# Substitutions in a nanobody designed against CutA

The target was CutA, a bacterial divalent-cation tolerance protein.

Target sequence: MSTDYGVAVTTFSDPETGRRIAEGLLEKRLAACVQTMPIHSAYRWKGAVQREAETMMWIKTRTALYPEVETFIRSMHPYETPEIVWLPIAAGSPDYLKWIGDETKPD

Starting nanobody, 126 residues: EVQLVESGGGLVQPGGSLRLSCAASGRTISGYSMAWFRQAPGQEREFVAGIKGRNDIILYADSVRGRFTNSRDNSKNTLYLQMNSLRAEDTAVYYCAAVEPGPYINIIDEKYFDYWGQGTLVTVSS

Predicted starting complex, target first:
């Protein structure tokens, strides 16, 4: 079982993509919080391992809003097949989870 | 082995409209990621508009959003750029570019594109 909350995750290489996604999600109240962290990616592509520096974005929101979050990110993301995945929160402090609900738009 | 030829450029007054075409040959461009880039004299080439090959999602540079419309007609193997409300700063050579799609292809970054047209000049002048 999990809560009604979770984290949407996406990654990108350019800061402008990050700014537009974060601003749009917060303005539309599709997310309560957007956090970024630098990462180093290694992945297989065309038979070889590729490496690049990226930024990972964690988007705290309600499970019910995830489809809208995904649609919004896809419309703005310059990668052909961007990583957009959902990580359900199994448990969290009640006050924090309540805050996520209070700061996101109703269904 | 994809060849791209742009057309439709010309001289137009501020506030006017032009429609650019990018005709492809050699292979069908159905499923390719495609984009328009432009280069003004003395400037670096910049992204204008693009269309993702796998899902047809369209992106625009902020400077053209709301004024330009990017579209693709796969039956004619052609990409179009409808440019409305043209301004002097839109003056540039416009290039069409294409690449086979892939998960890490970044369609706003010119380095990912394998095929390029020769360019068509758009001049916005009163």
């Amino acid at each position: 079982m999990s809560t009604d909350y979770g984290v949407a995750v996406t990654t990108f290489s350019d800061p402008e993509t990050g700014r537009r996604i974060a601003e749009g999600l917060l303005e539309k109240r599709l997310a309560a919080c957007v956090q970024t962290m630098p990462i180093h990616s290694a992945y297989r592509w065309k038979g070889a391992v590729q490496r690049e520096a990226e930024t990972m974005m964690w988007i705290k929101t309600r499970t019910a809003l995830y489809p809208e979050v995904e649609t919004f990110i896809r419309s703005m993301h310059p990668y052909e097949t961007p990583e957009i995945v959902w990580l359900p929160i199994a448990a969290g402090s009640p006050d924090y989870l309540k805050w996520i609900g209070d700061e996101t738009k109703p269904d | 082995e994809v060849q791209l030829v742009e057309s439709g450029g010309g001289l137009v007054q501020p506030g006017g409209s032009l429609r650019l075409s990018c005709a492809a040959s050699g292979r069908t461009i159905s499923g390719y990621s495609m984009a328009w880039f432009r280069q003004a004299p003395g400037q670096e080439r910049e992204f204008v508009a693009g269309i993702k090959g796998r899902n047809d999602i369209i992106l625009y540079a902020d400077s053209v959003r709301g004024r330009f419309t990017n579209s693709r007609d796969n039956s004619k193997n052609t990409l179009y750029l409808q440019m409305n409300s043209l301004r002097a700063e839109d003056t540039a050579v416009y290039y069409c570019a294409a690449v086979e799609p892939g998960p890490y292809i970044n369609i706003i970054d010119e380095k990912y594109f394998d095929y390029w047209g020769q360019g068509t000049l758009v001049t916005v002048s009163s």

The site centred on the target's loop from H77 to P82, together with nearby helices and a strand surface bearing Y43, W45, E52 and E54. Initially, the binder's CDR2 and CDR3 both contacted the loop, and S33 in CDR1 hydrogen-bonded to target E80. Residues are numbered sequentially along each chain, not by an antibody scheme.

All structures and effects described here came from computational predictions of the interface, not from measurements. Each variant was compared with the parent sequence, meaning the best design up to that point.

## Y104H

Compared with the parent sequence, the binder carrying Y104H showed essentially no change in predicted affinity. The CDR3 tyrosine had packed against target Y43. Histidine kept that contact, hydrogen-bonded to target Y43 and E52, and reached E54 and Y79. The extra contacts brought no net benefit, and the substitution was not kept.

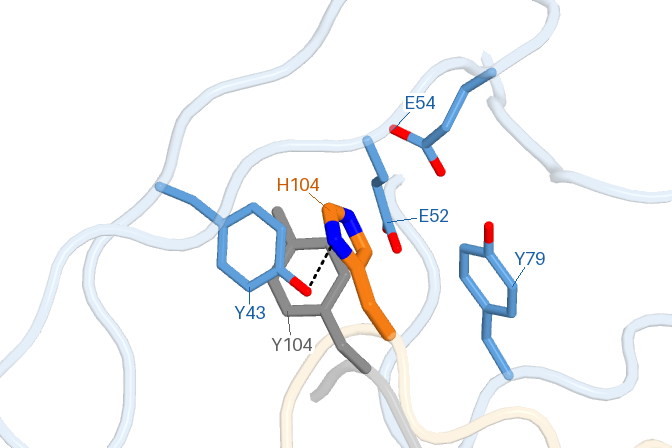
Y104H beside target Y43, E52, E54 and Y79, with the old side chain in gray, the new one in orange and target residues in blue. Each close-up shows one of several predicted models, with close polar atoms joined by dashes; the text goes by what most predictions agree on, which may be fewer bonds.

## R54K and Y104R

The pairing of R54K and Y104R was predicted to be favorable. Binder R104 still lay against target Y43 and added salt bridges to the target's E52 and E54. In CDR2, binder K54 only grazed target E80, much as the arginine had. A positive charge beside two carboxylates was the likelier source of the gain, though neither substitution was tested alone. Both were carried forward.

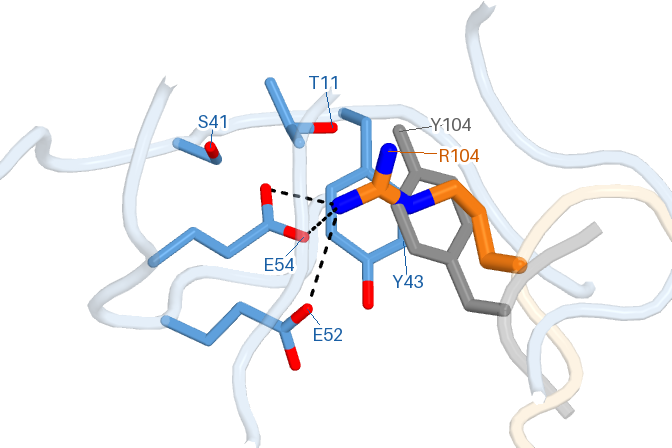
Y104R with target Y43, E52 and E54.

## K52H and K54A

Introducing K52H and K54A into CDR2 gave looser predicted binding. Binder K52 had hydrogen-bonded to the backbone of target H77 and Y79, and the shorter histidine kept only the bond to H77. Binder A54 settled against target E80 and bonded to it through the backbone. Removing two positive charges near that glutamate may have outweighed this, and both lysines stayed.

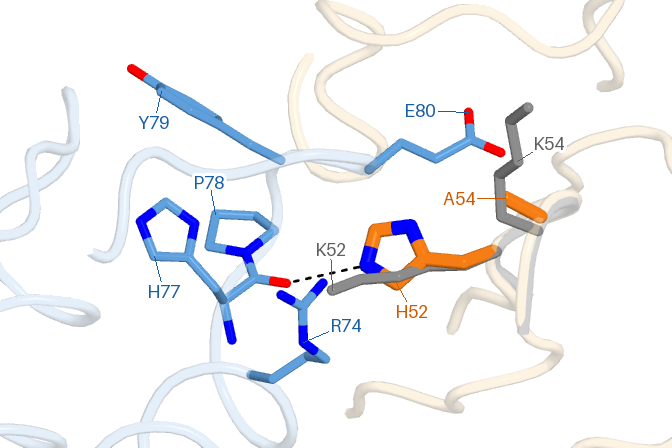
K52H and K54A near target H77, P78, Y79 and E80.

## I107F

The I107F substitution in CDR3 seemed to help predicted binding. Isoleucine had rested on target P78 and formed a backbone hydrogen bond with it. Phenylalanine preserved both and extended to target E80. An aromatic face generally sits well on a proline ring, which may explain the gain despite some packing lost at neighbouring residues. This variant became the parent sequence.

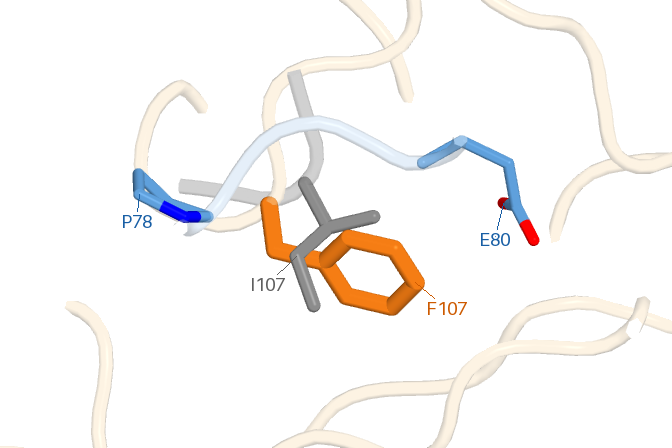
I107F with target P78 and E80.

## S33N and F107W

With the parent sequence as the baseline, S33N with F107W sharply lowered predicted affinity. Binder S33 had hydrogen-bonded to target E80, and F107 had covered P78 and E80. The variant could not be placed reliably on the target, so its contacts offered no explanation. Both replacements were larger, making crowding a possibility, and neither was kept.

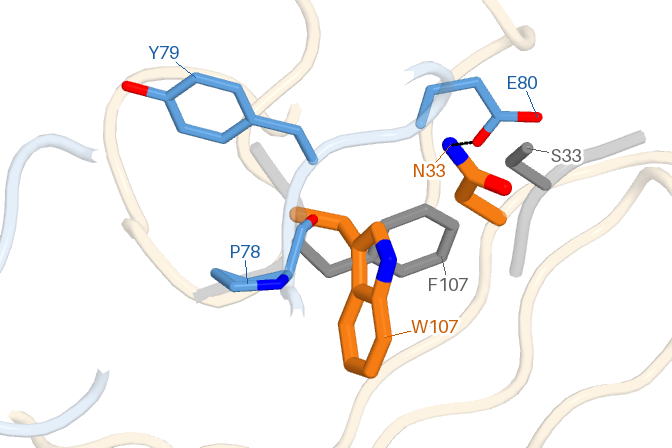
S33N and F107W near target P78, Y79 and E80.

## G102E

Relative to the parent sequence, the binder carrying G102E gained predicted affinity. Glycine and glutamate at this CDR3 position both made only glancing contact with target W45 and E80, so direct contacts did not explain the result. Binder P103 did begin to pack on target T81, perhaps because replacing a flexible glycine steadied the loop. E102 was retained.

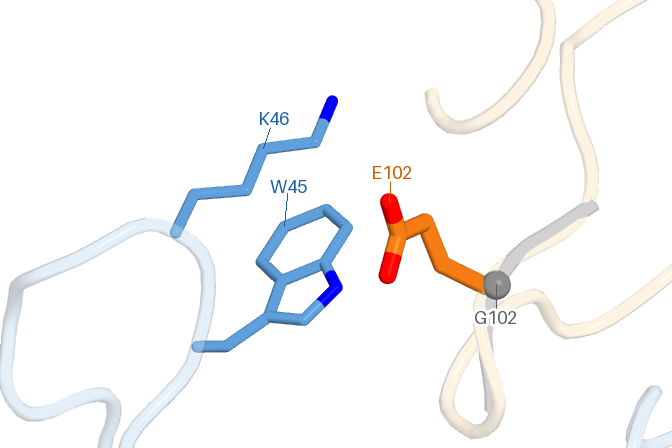
G102E near target W45 and K46.

## E102G and I105L

Combining E102G with I105L was unfavorable in the prediction. Binder L105 kept isoleucine's backbone hydrogen bond to target E80 and added packing there, but the packing of binder P103 on target T81 disappeared. Reversing the helpful G102E could have accounted for the loss, leaving leucine's own effect uncertain. The parent sequence stood.

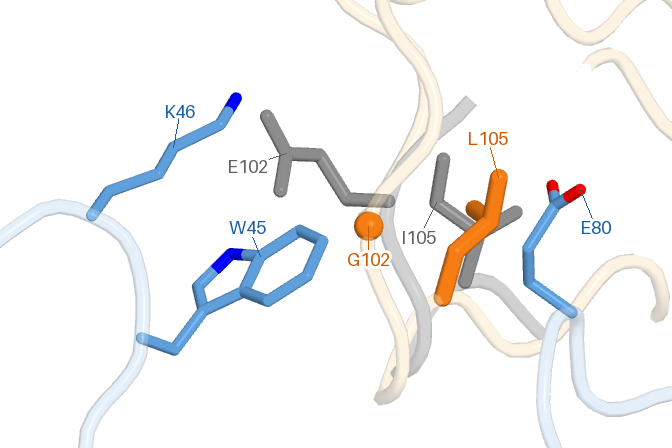
E102G and I105L near target W45, K46 and E80.

## P103Y and F107Y

Introducing P103Y and F107Y gave much looser predicted binding. Binder Y103 reproduced proline's packing and backbone bond with target T81. Binder Y107 sat on target P78 and E80 and added a hydrogen bond to E80. These contacts did not account for the drop. Losing proline's rigidity or burying a hydroxyl might have been costly, and the pair was discarded.

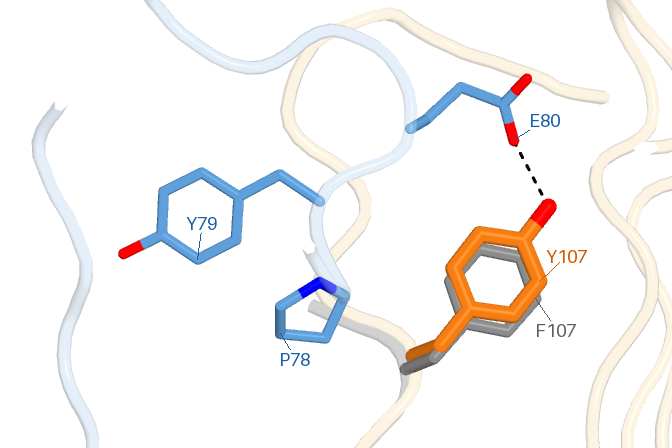
F107Y with target P78, Y79 and E80.

## I105V and Y112H

Together, the CDR3 substitutions I105V and Y112H seemed to help predicted binding. Binder V105 kept the backbone bond to target E80, and H112 packed on target W45 as tyrosine had. Both side chains became smaller while their contacts held, so neither the cause nor the responsible substitution was evident. Both entered the parent sequence.

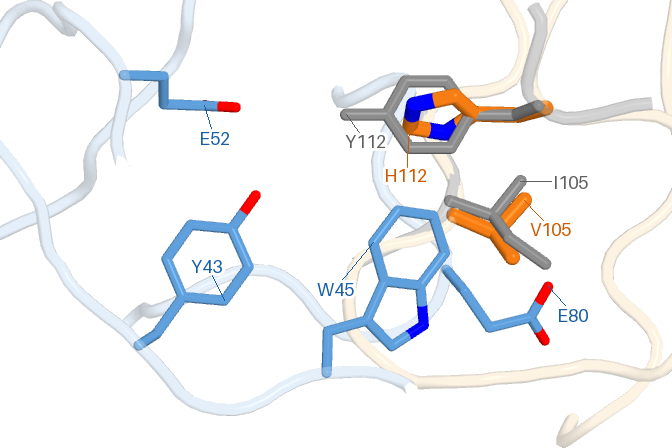
I105V and Y112H near target Y43, W45, E52 and E80.

## F107E

Against the parent baseline, F107E lowered predicted affinity steeply. The backbone bond to target P78 survived, but the ring's packing on P78 and E80 was gone, and a negative charge now lay near target E80. Lost nonpolar contact and charge repulsion probably acted together. Phenylalanine stayed.

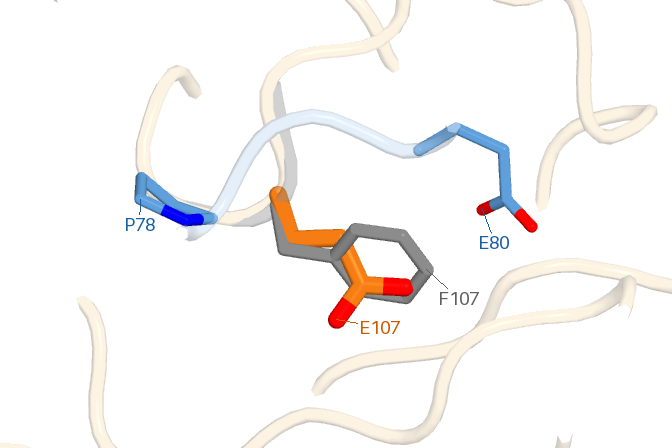
F107E with target P78 and E80.

## I58T and N106E

Compared with the parent sequence, the binder carrying I58T and N106E lost predicted affinity. Position 58 in CDR2 only brushed target S75 with either residue. In CDR3, E106 kept asparagine's hydrogen bond to target S13 and its packing on Y79. It also reached target P78, while binder F107 lost its packing there. The longer side chain may have disturbed its neighbour, although I58T could have contributed. Neither was kept.

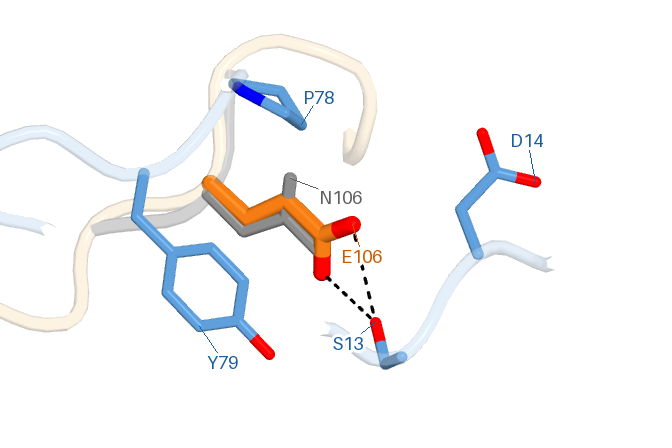
N106E with target S13, D14, P78 and Y79.

## F107D and I108T

F107D with I108T was predicted to be strongly unfavorable. Binder D107 kept its backbone bond to target P78 but no longer packed on it, and it placed a carboxylate near target E80. Binder T108 held isoleucine's contact with target P78 but lost D14, and the bond from binder N106 to target S13 also went. The resemblance to F107E pointed to the acid as the main problem. The variant was set aside.

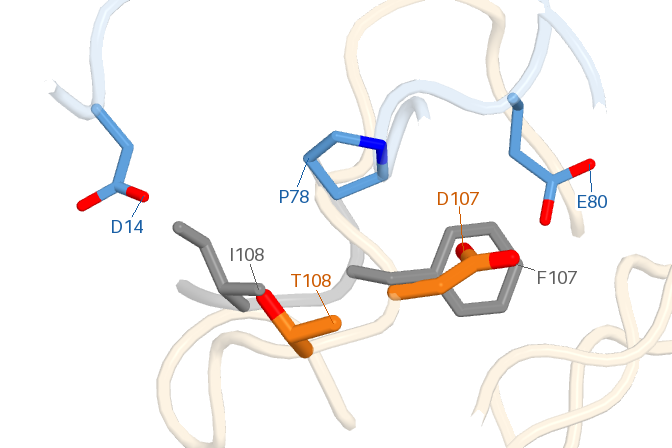
F107D and I108T with target D14, P78 and E80.

## S33Y

Introducing S33Y in CDR1 gave far looser predicted binding, with no dependable placement on the target. Serine had offered a small hydroxyl group to target E80. Considered alongside the variant containing S33N, this suggested little room for anything larger, though no reliable structure confirmed a clash. Serine stayed.

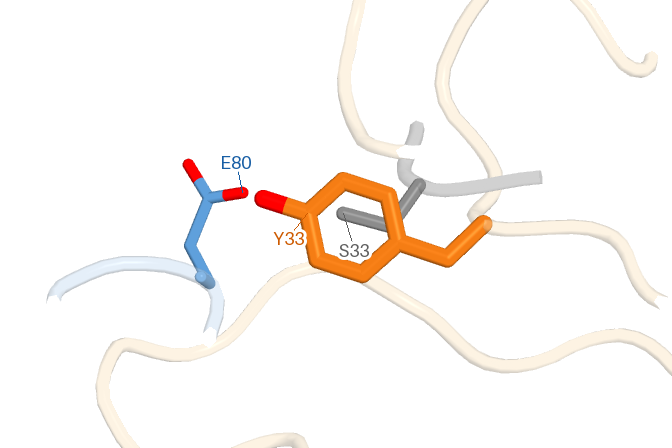
S33Y near target E80.

## N55Q and R104F

The N55Q and R104F substitutions together seemed to hurt predicted binding. In CDR2, N55 had made no consistent contact, and Q55 only grazed target R74. Binder F104 packed on target Y43 and W45 as arginine had, but could not form the salt bridges to the target's E52 and E54. This supported the inference that charge mattered at position 104, and the parent sequence was unchanged.

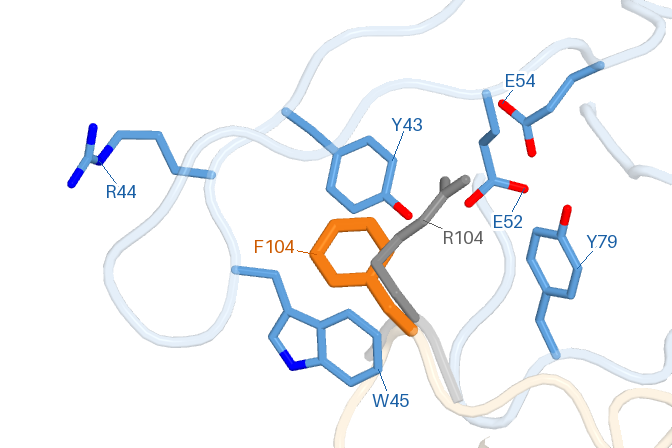
R104F with target Y43, W45, E52 and E54.

## I108P

With the parent sequence as the baseline, I108P left predicted affinity about level. Proline kept isoleucine's contact with target P78 but lost D14. Binder F107 also lost its packing on P78, while binder I57 and L59 gained contacts with target S75 and M76, respectively, which may have compensated. Isoleucine was retained.

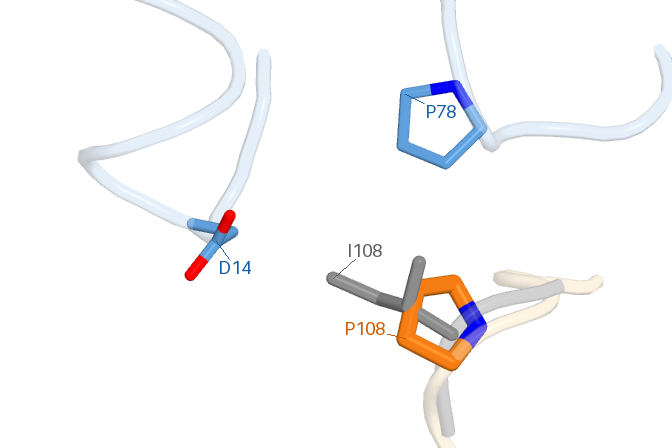
I108P with target D14 and P78.

## F107W and D114V

Relative to the parent sequence, the binder carrying F107W and D114V showed a large loss of predicted affinity. Binder W107 stayed on target P78 but exchanged packing on E80 for a hydrogen bond, and binder K54 lost its hold on E80. In CDR3, V114 gave up aspartate's faint contact with target K46. The bulky indole may have disrupted the arrangement around E80, though tryptophan was never tested alone. Neither substitution was kept.

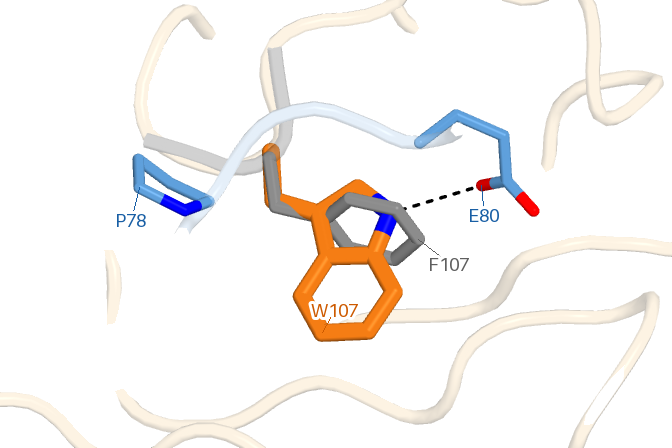
F107W with target P78 and E80.

## N106D

N106D had no appreciable predicted effect. Aspartate, nearly identical to asparagine in shape, kept the hydrogen bond to target S13 and the packing on Y79. A negative charge was thus tolerated here, suggesting that the earlier loss with N106E came from side-chain length or the accompanying I58T. Asparagine stayed.

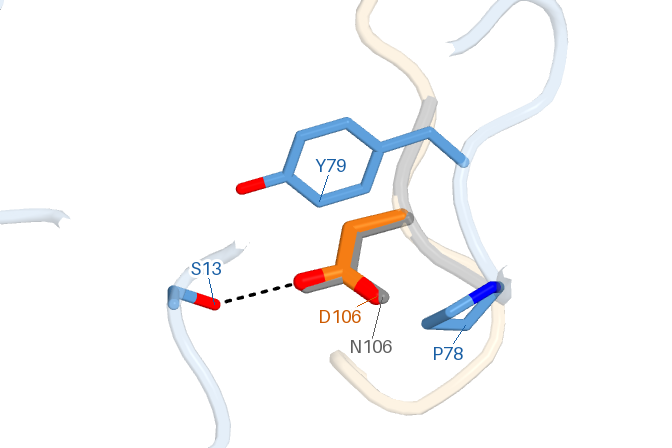
N106D with target S13, P78 and Y79.

## The final design

The best design combined R54K, G102E, Y104R, I105V, I107F and Y112H. It was predicted to bind far better than the starting nanobody, with a confidently modelled interface.

Final sequence: EVQLVESGGGLVQPGGSLRLSCAASGRTISGYSMAWFRQAPGQEREFVAGIKGKNDIILYADSVRGRFTNSRDNSKNTLYLQMNSLRAEDTAVYYCAAVEPEPRVNFIDEKHFDYWGQGTLVTVSS

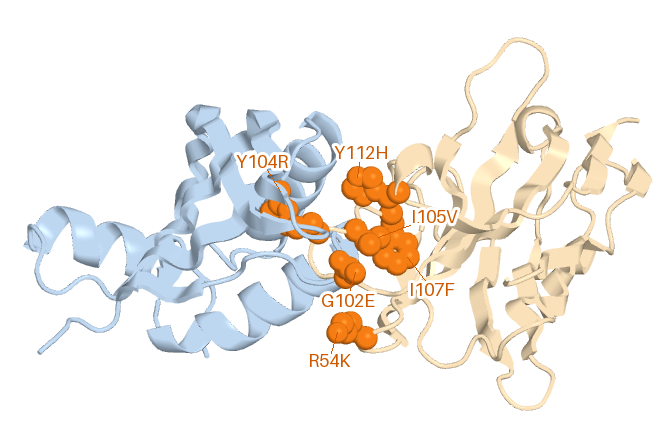
The final complex, with the target in pale blue, the binder in pale orange and side chains that differ from the start as orange spheres.

## What CutA wants from a binder

The predictions favored a close fit around the target loop containing P78 and E80. Binder positions 103, 105 and 107 made backbone hydrogen bonds to target T81, E80 and P78, respectively. Phenylalanine was the best residue tried at 107, covering P78 and E80 with a nonpolar ring. A small serine at 33 bonded to E80, and lysine at 52 reached the loop's backbone.

On the target's strand surface, the models favored arginine at binder position 104, which could both pack on Y43 and W45 and pair with the target's E52 and E54. Glutamate was preferred to glycine at 102, possibly through loop shape. A short polar residue suited 106, and 108 accepted isoleucine or proline. K54, V105 and H112 arrived in paired substitutions, so their individual value remained unknown.

The predictions argued most clearly against an acid at 107 and bulk at 33. With less certainty, they also disfavored tyrosine or tryptophan at 107, removing the positive charge at 104, and replacing both lysines at 52 and 54. An added hydrogen bond was not, by itself, a sign of better predicted binding.